The target is a Halobacterial output domain-containing protein from Halobacteriales.

Target sequence: MENSSSRVDGGRGTGQTISKTFDWSETPPSVAVVRLLSVATNADPTEVEPLAETVDPDALDRLVPSMDAESHLEFTHCCLSIVLYGDGRAAVESEDC

Starting nanobody, numbered sequentially along the chain: QLQLVESGGGLVQAGGSMRLSCAASGSIDIPVMGWHRQAPGKQRELVAAIFNPNTAYNDSVKGRFTISRDNTKNTVYLQMNSLKVEDTAVYYCARLALVDGKAKDYWGQGTQVTVSS

Co-folded model of the target and the binder:
Amino acid sequence: MENSSSRVDGGRGTGQTISKTFDWSETPPSVAVVRLLSVATNADPTEVEPLAETVDPDALDRLVPSMDAESHLEFTHCCLSIVLYGDGRAAVESEDC
Amino acid sequence: QLQLVESGGGLVQAGGSMRLSCAASGSIDIPVMGWHRQAPGKQRELVAAIFNPNTAYNDSVKGRFTISRDNTKNTVYLQMNSLKVEDTAVYYCARLALVDGKAKDYWGQGTQVTVSS
Repeated sequence: MENSSSRVDGGRGTGQTISKTFDWSETPPSVAVVRLLSVATNADPTEVEPLAETVDPDALDRLVPSMDAESHLEFTHCCLSIVLYGDGRAAVESEDC
Repeated sequence: QLQLVESGGGLVQAGGSMRLSCAASGSIDIPVMGWHRQAPGKQRELVAAIFNPNTAYNDSVKGRFTISRDNTKNTVYLQMNSLKVEDTAVYYCARLALVDGKAKDYWGQGTQVTVSS
């Protein structure tokens, strides 16, 4: 895995927190989540467990860009906690399973 | 045709509680439902949204407000606890959707919530 991607410190957190700020007009939230999951699990994007198993990707892509900077969505996918903000901030953190 | 009808608003003391209801008629394929609010002189902002089992909240209401959905009644609820004067606004129920890659949203007429100190 490329260390620069897996160690992008665009956010703050404990342990294995991976974060980045996206432009939702250029990168849909569903795509951004897959990219962060790939980094967090050190896996090829094609080997990431399908996001649709957990959330409706179209719902993410409609809702998250419509949110204000002060609004967020949280959910868990394969023992990873994902947080998305309307202003483009996104984070993934490991959870105990 | 889809119609969204809000109810439950009114006057409440700071620190109090109130529950808003939004009954949806017509379409049963409503993936994202939510509540937005607009205070005088401010832009409309998201309060909470639900697309089961997932929820989203404005940070200013997290821990105080809870959105829930009763699919048997096709109704979405917003439970508002520990209300503050700054929560005073018109609250709108909304359905958010994409049609051909474009936003296609439906809005209720709104219900006034007034929180007095």

All structures and binding outcomes here are computed predictions, and none has been measured in an experiment.

The first mutant combines P53R in CDR2 with A103L in CDR3, and is a far poorer predicted binder than the starting design, which stays as the baseline. In that design, binder Pro53 has no consistent partner, while Ala103 rests against target Arg62. The mutant cannot be placed reliably on the target, so its contacts offer no explanation and neither edit can be singled out.

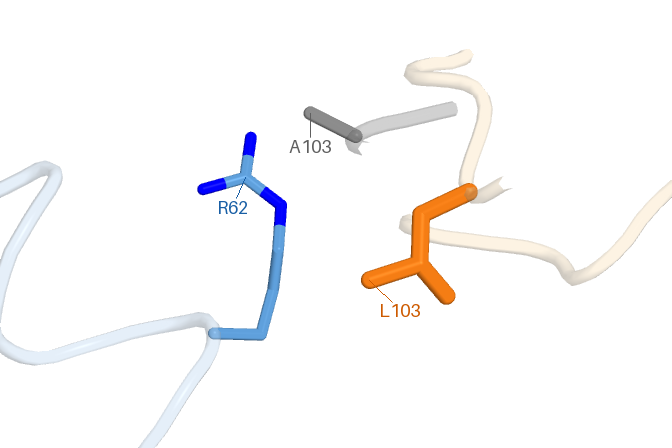
A103L beside target Arg62, with the old side chain in gray, the new one in orange and the target in blue. These views use one predicted model apiece and draw its polar contacts as dashes; only those that persist from model to model count as bonds in the text.

Pairing P53R with F51V, also in CDR2, improves predicted binding. Binder Phe51 lies on a hydrophobic patch formed by target Ala59, Leu60, Leu63 and Leu73. The smaller valine keeps Ala59 and Leu63 and picks up target Val55, while binder Asn52 gains a hydrogen bond to the backbone of target Asp56. Binder Arg53 finds no lasting contact, so removing the ring may be what lets the loop settle, although that edit is not tested alone. This mutant becomes the baseline.

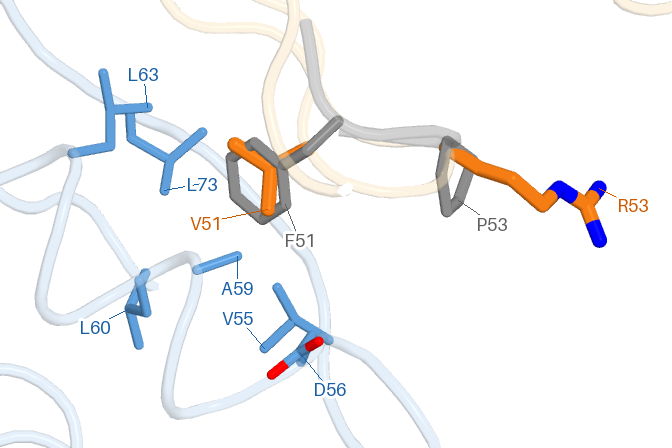
F51V and P53R, with target Val55, Asp56, Ala59, Leu60, Leu63 and Leu73.

The CDR3 edits A97N and L98K are together predicted to be deleterious and are not kept. Binder Ala97 only grazes target Arg62, and Asn97 makes a backbone hydrogen bond to it. However, binder Leu98 leans on both target Asp61 and Arg62, whereas Lys98 retains only the arginine. Placing a positive side chain against another may cost more than the new bond returns.

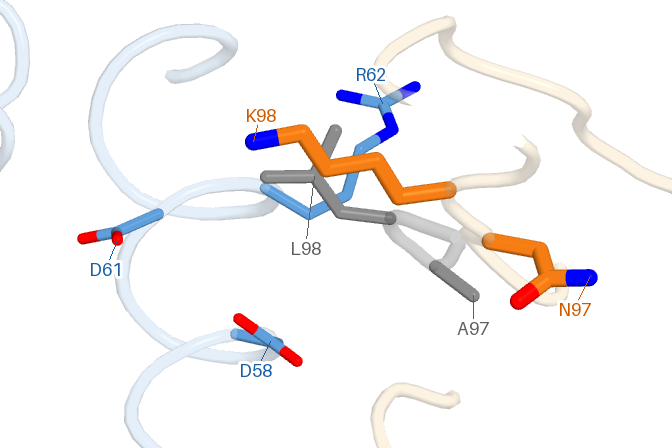
A97N and L98K, with target Asp58, Asp61 and Arg62.

With Y57F and N58D in CDR2 and L96M in CDR3, predicted binding is greatly reduced. In the baseline, binder Tyr57 pairs its backbone with that of target His72, Asn58 hydrogen-bonds to target Ser71, and Leu96 touches target Arg62. No dependable complex emerges for the mutant. Phenylalanine could make the same backbone bond, so suspicion falls more on the new aspartate, near acidic target Asp68 and Glu70.

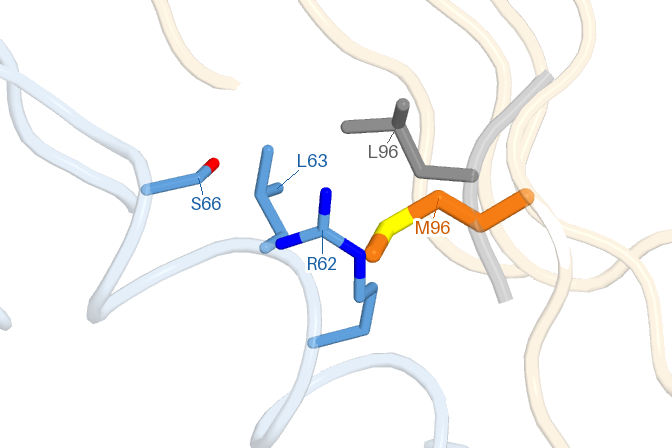
L96M, with target Arg62, Leu63 and Ser66.

A mutant carrying V32D in CDR1 with N54K and Y57N in CDR2 is a much poorer predicted binder. Binder Val32 normally covers target Ala59 and Leu63, Asn54 meets target Phe75, and Tyr57 bonds to the backbone of target His72. The new arrangement is uncertain, but bringing charged groups onto these nonpolar surfaces would probably carry a penalty for stripping away their water.

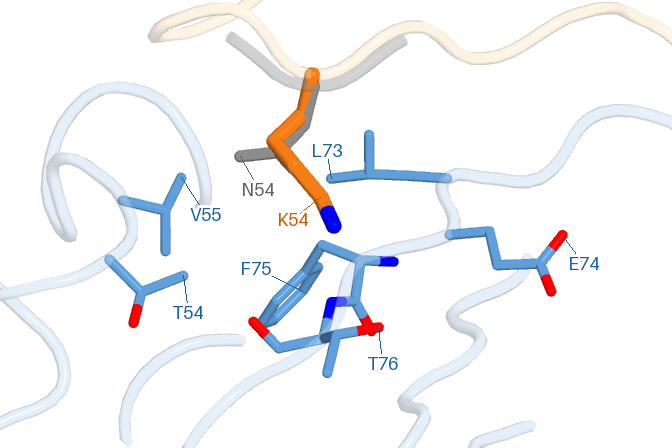
N54K, with target Thr54, Val55 and Leu73 through Thr76.

Combining V32A with L96Y sharply reduces predicted binding. Both binder positions face the same target helix, Val32 at Ala59 and Leu63, and Leu96 at Arg62. Alanine may leave a gap and tyrosine may crowd the helix, but without a trustworthy model of the mutant complex these remain guesses.

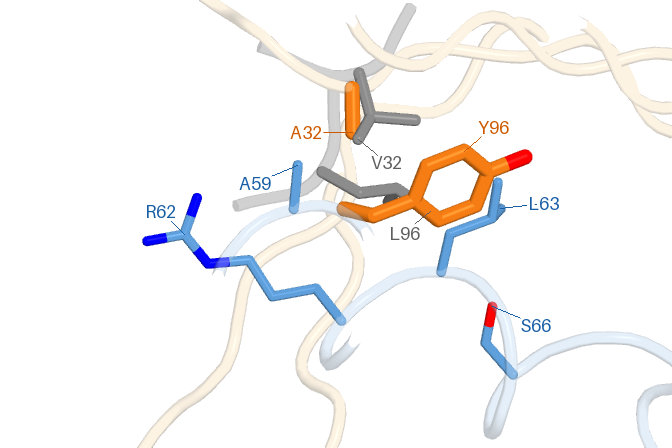
V32A and L96Y, with target Ala59, Arg62, Leu63 and Ser66.

P31I in CDR1, made with N52G and N58D in CDR2, is predicted to be strongly deleterious. Binder Pro31 only brushes target Ala59, while Asn52 hydrogen-bonds to the backbone of target Asp56 and Asn58 to target Ser71. The mutant has no well-defined position on the target. Glycine removes a polar side chain and aspartate again adds charge near an acidic loop, but the effects cannot be separated.

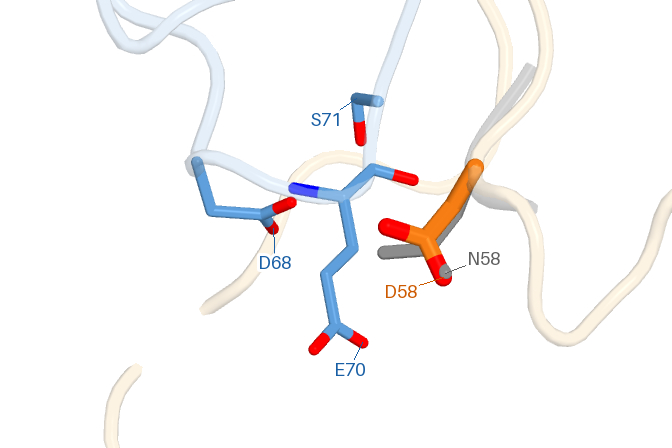
N58D, with target Asp68, Glu70 and Ser71.

The CDR2 pair V51L and N54G gives a far better predicted binder. Binder Val51 contacts target Val55, Ala59 and Leu63, whereas the longer leucine spans from Ala59 on the target's helix to Leu73 on its strand. Binder Gly54 gives up the asparagine's packing on target Phe75 and just skims that strand. Nearby, binder Arg53 now lies against target Thr54, and Asn52 loses its bond to target Asp56. Leucine's reach and glycine's backbone freedom may together seat the loop better. Both edits enter the baseline.

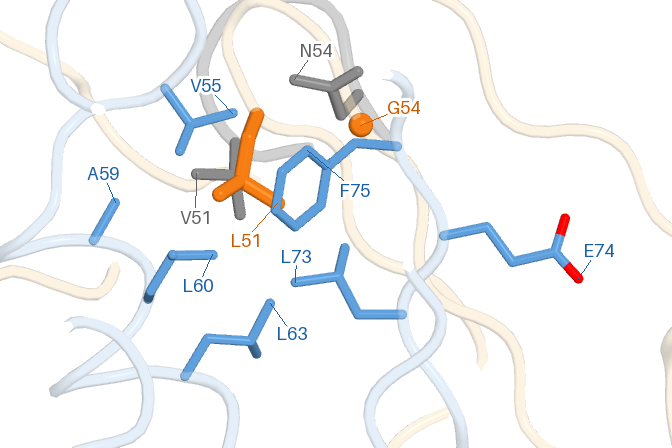
V51L and N54G, with target Val55, Ala59, Leu63, Leu73 and Phe75.

Predicted binding falls steeply when R53Q and A56I are made in CDR2. The baseline sets binder Arg53 against target Thr54 and the small Ala56 against target Leu73. No reliable placement is found for the mutant. One possibility is that a branched isoleucine needs more room than is available so close to the target strand.

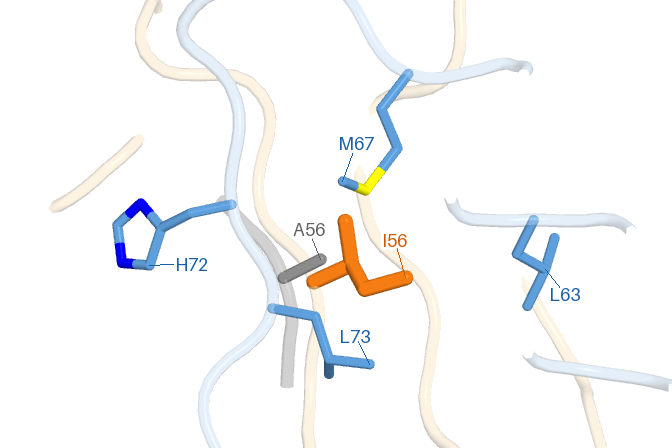
A56I, with target Leu63, Met67, His72 and Leu73.

N58D together with A103L makes a much poorer predicted binder. Binder Asn58 now sits in light contact with target Asp68, Glu70 and Ser71, and Ala103 still meets target Arg62. The mutant's contacts are unresolved, though repulsion between the aspartate and the target's acidic loop would fit the earlier mutants containing N58D.

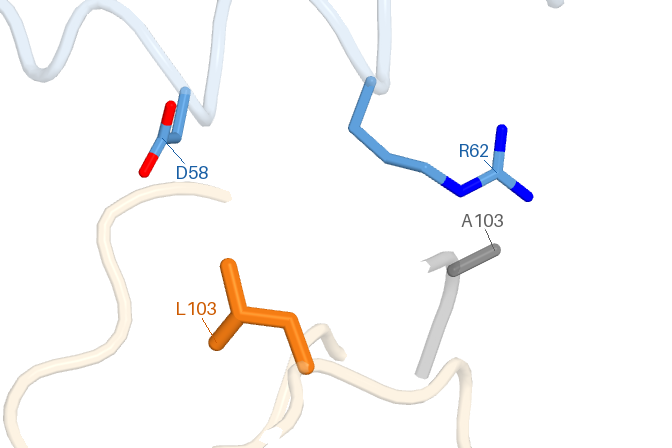
A103L, with target Asp58 and Arg62.

The CDR2 edits G54L and N58E are predicted to be highly deleterious. Both original binder residues touch the target only lightly, Gly54 along Leu73 to Phe75 and Asn58 around Asp68 and Glu70, and the mutant yields no convincing complex. Light contact need not mean freedom to change: leucine may disturb a loop shape that glycine allows, and glutamate brings the same negative charge as aspartate.

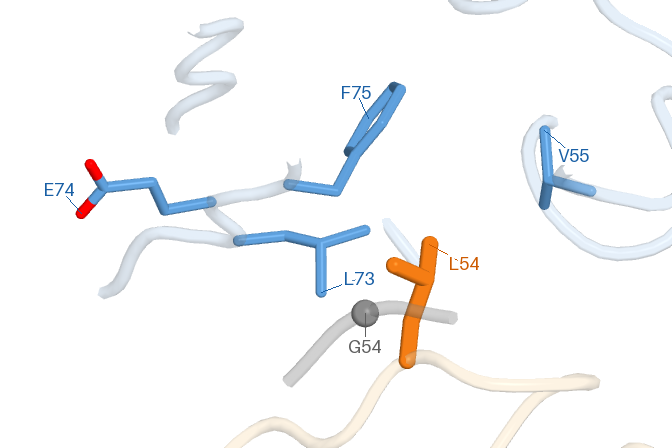
G54L, with target Val55, Leu73, Glu74 and Phe75.

When N58D is paired with L98R, predicted binding is greatly reduced. Binder Leu98 lies across target Asp58, Asp61 and Arg62, so an arginine there would meet both attracting and repelling charges. The modelled complex is too uncertain to show which prevails, and replacing binder Asn58 with an acid beside target Asp68 could also account for the loss.

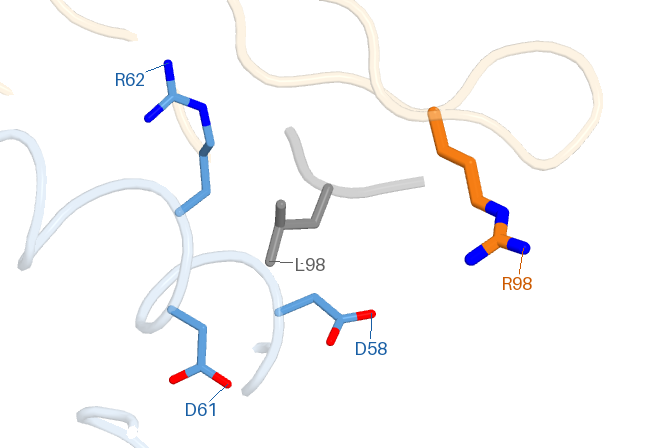
L98R, with target Asp58, Asp61 and Arg62.

The mutant with P31L, R53G and N58D is a far poorer predicted binder. Binder Asp58 sits close to target Asp68, supporting the idea of repulsion. Binder Leu31 loses proline's faint contacts with target Asp56 and Ala59, and Gly53 leaves target Thr54 to graze Glu74 through Thr76. The whole interface appears to shift. Binder Ile30 gains a backbone bond with target Asp56, but Tyr57 loses its backbone bond with target His72 and framework Leu46 comes off target Met67.

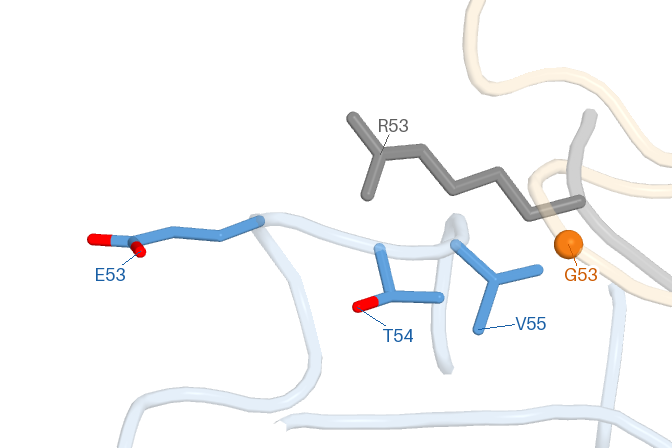
R53G, with target Glu53, Thr54 and Val55.

N52G, L98Y and A103L are jointly predicted to be beneficial. Binder Tyr98 trades leucine's contacts with target Asp58, Asp61 and Arg62 for packing and a hydrogen bond with target Asp56. Binder Leu103 extends beyond alanine's contact with target Arg62 to cover Asp58 and Ala59, and adds a backbone hydrogen bond to that arginine. Binder position 52 stays at the margin, by target Thr54.

Elsewhere, binder Pro31 settles onto target Asp56 and Ala59 and Leu51 reaches target Leu60, while Val32 parts from target Ala59 and binder Ala49 from target Leu63. Since A103L also appears in much poorer mutants, its value probably depends on the accompanying edits. All three are carried into the baseline.

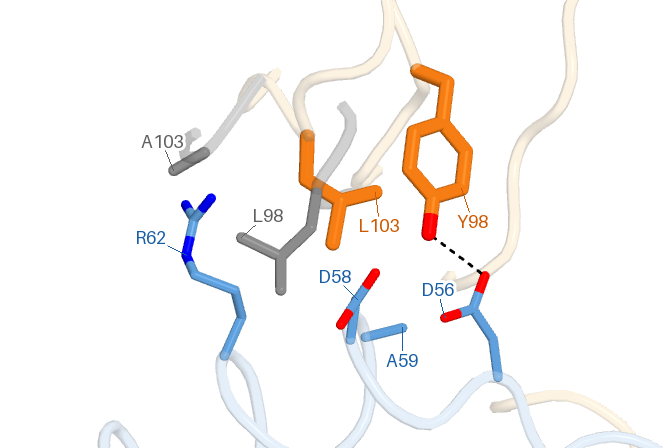
L98Y and A103L, with target Asp56, Asp58, Ala59 and Arg62.

Introducing L51I and A56T in CDR2 with D105F in CDR3 severely reduces predicted binding. Binder Leu51 now nestles among target Val55, Ala59, Leu60, Leu63 and Leu73, Ala56 adjoins that same Leu73, and Asp105 forms a salt bridge with target Arg62. The mutant cannot be positioned with confidence. Phenylalanine cannot replace the salt bridge, and the other two side chains, which branch close to the backbone, may fit the patch less well.

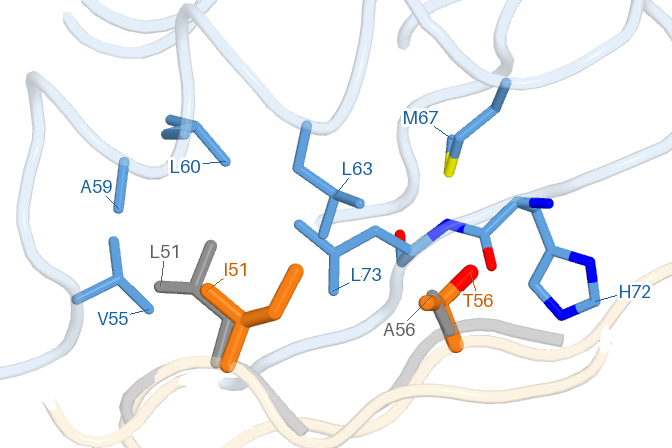
L51I and A56T, with target Val55, Ala59, Leu60, Leu63, Met67 and Leu73.

The aromatic edits P31Y, R53F and A56Y produce a much poorer predicted binder. They replace binder Pro31 on target Asp56 and Ala59, Ala56 on target Leu73, and Arg53, which both touches target Thr54 and shares a backbone hydrogen bond with it. Large rings may be hard to accommodate at such close contacts, although there is no credible complex to confirm this.

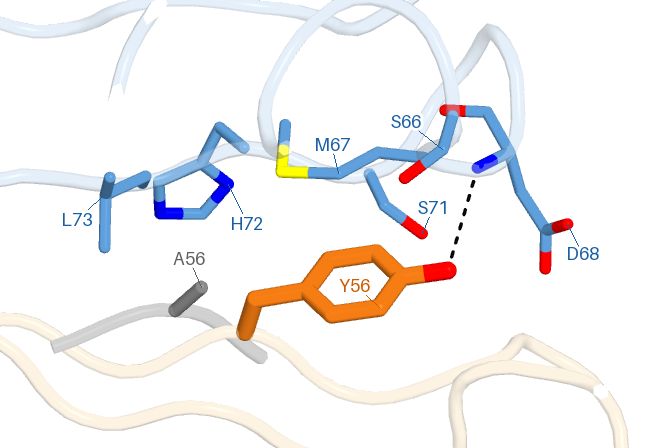
A56Y, with target Ser66 through Asp68 and Ser71 through Leu73.

T55Y, A56Y and Y57T, consecutive edits in CDR2, are predicted to be strongly deleterious. Binder position 55 keeps its backbone bond with target Glu74. Binder Tyr56 spreads from target Leu73 to Met67, Ser71 and His72 and hydrogen-bonds to the backbone of target Asp68. Yet binder Thr57 lacks the backbone bond to target His72, and Asp59 exchanges its backbone bond with target Glu70 for one to Ser71. Binder Leu46 and Leu51 also lose target Met67 and Leu73, respectively. The tyrosine at 56 may win its contacts by displacing its neighbours.

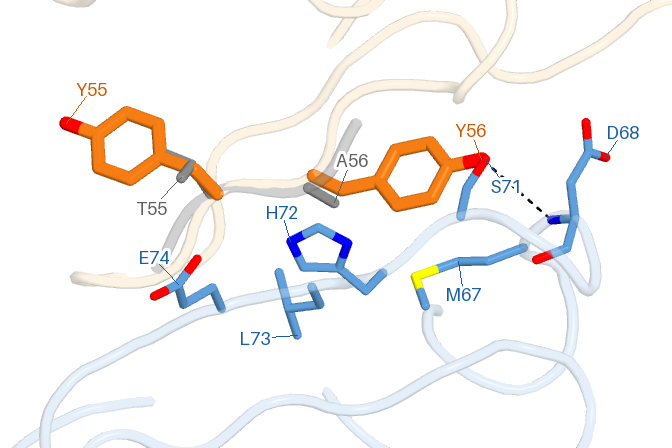
T55Y and A56Y, with target Met67, Asp68 and Ser71 through Glu74.

With L51H and L103Y, predicted binding is much reduced. Binder His51 hydrogen-bonds to the backbone of target Asp56 but no longer reaches target Leu63 or Leu73. Binder Tyr103 keeps its backbone bond to target Arg62 and also bonds to Asp56, but loses leucine's packing on target Ala59 and Arg62. Meanwhile binder Tyr98 lets go of target Asp56, and Arg53 stops packing against target Thr54. The new polar bonds seem a poor exchange for the lost packing, and the two tyrosines may compete for one partner.

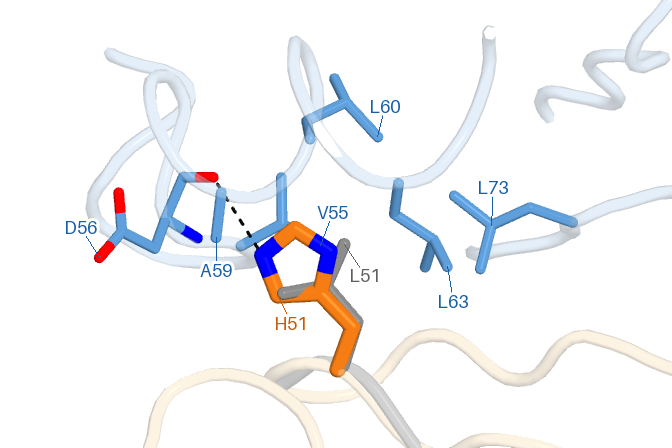
L51H, with target Val55, Asp56, Ala59, Leu60, Leu63 and Leu73.

The best design overall carries F51L, N52G, P53R, N54G, L98Y and A103L. It is a far better predicted binder than the start, with a confidently modelled interface.

Its sequence is: QLQLVESGGGLVQAGGSMRLSCAASGSIDIPVMGWHRQAPGKQRELVAAILGRGTAYNDSVKGRFTISRDNTKNTVYLQMNSLKVEDTAVYYCARLAYVDGKLKDYWGQGTQVTVSS

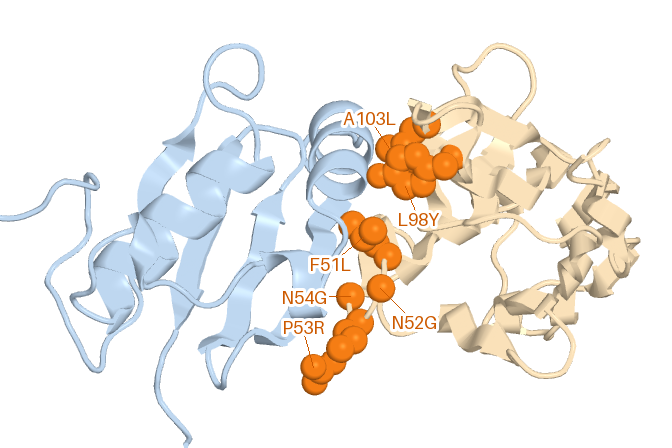
The whole final complex, with the target in pale blue, the binder in pale orange and side chains that differ from the start as orange spheres.

The predictions favor a binder that covers the target's hydrophobic patch while pairing with the strand beside it, though every preference is inferred from edits made in groups. Leucine suits binder position 51, reaching from target Val55 and the helix across to Leu73, with binder Pro31 and Val32 nearby and Leu46 on target Met67. The backbones of binder residues 55, 57 and 59 pair with target Glu74, His72 and Glu70. The favored CDR2 has glycine at 52 and 54, alanine at 56, and Arg53 against target Thr54. In CDR3, the favored set is tyrosine at 98 to bond with target Asp56, leucine at 96 and 103 along the helix, and aspartate at 105 opposite target Arg62.

The predictions most consistently disfavor mutants with an acid at binder position 58, where neutral asparagine can hydrogen-bond to target Asp68, and those with anything larger than alanine at 56. Mutants that put charged or polar groups at binder positions 32 or 51 also fare poorly, as do those that gain new contacts at the expense of the backbone pairing.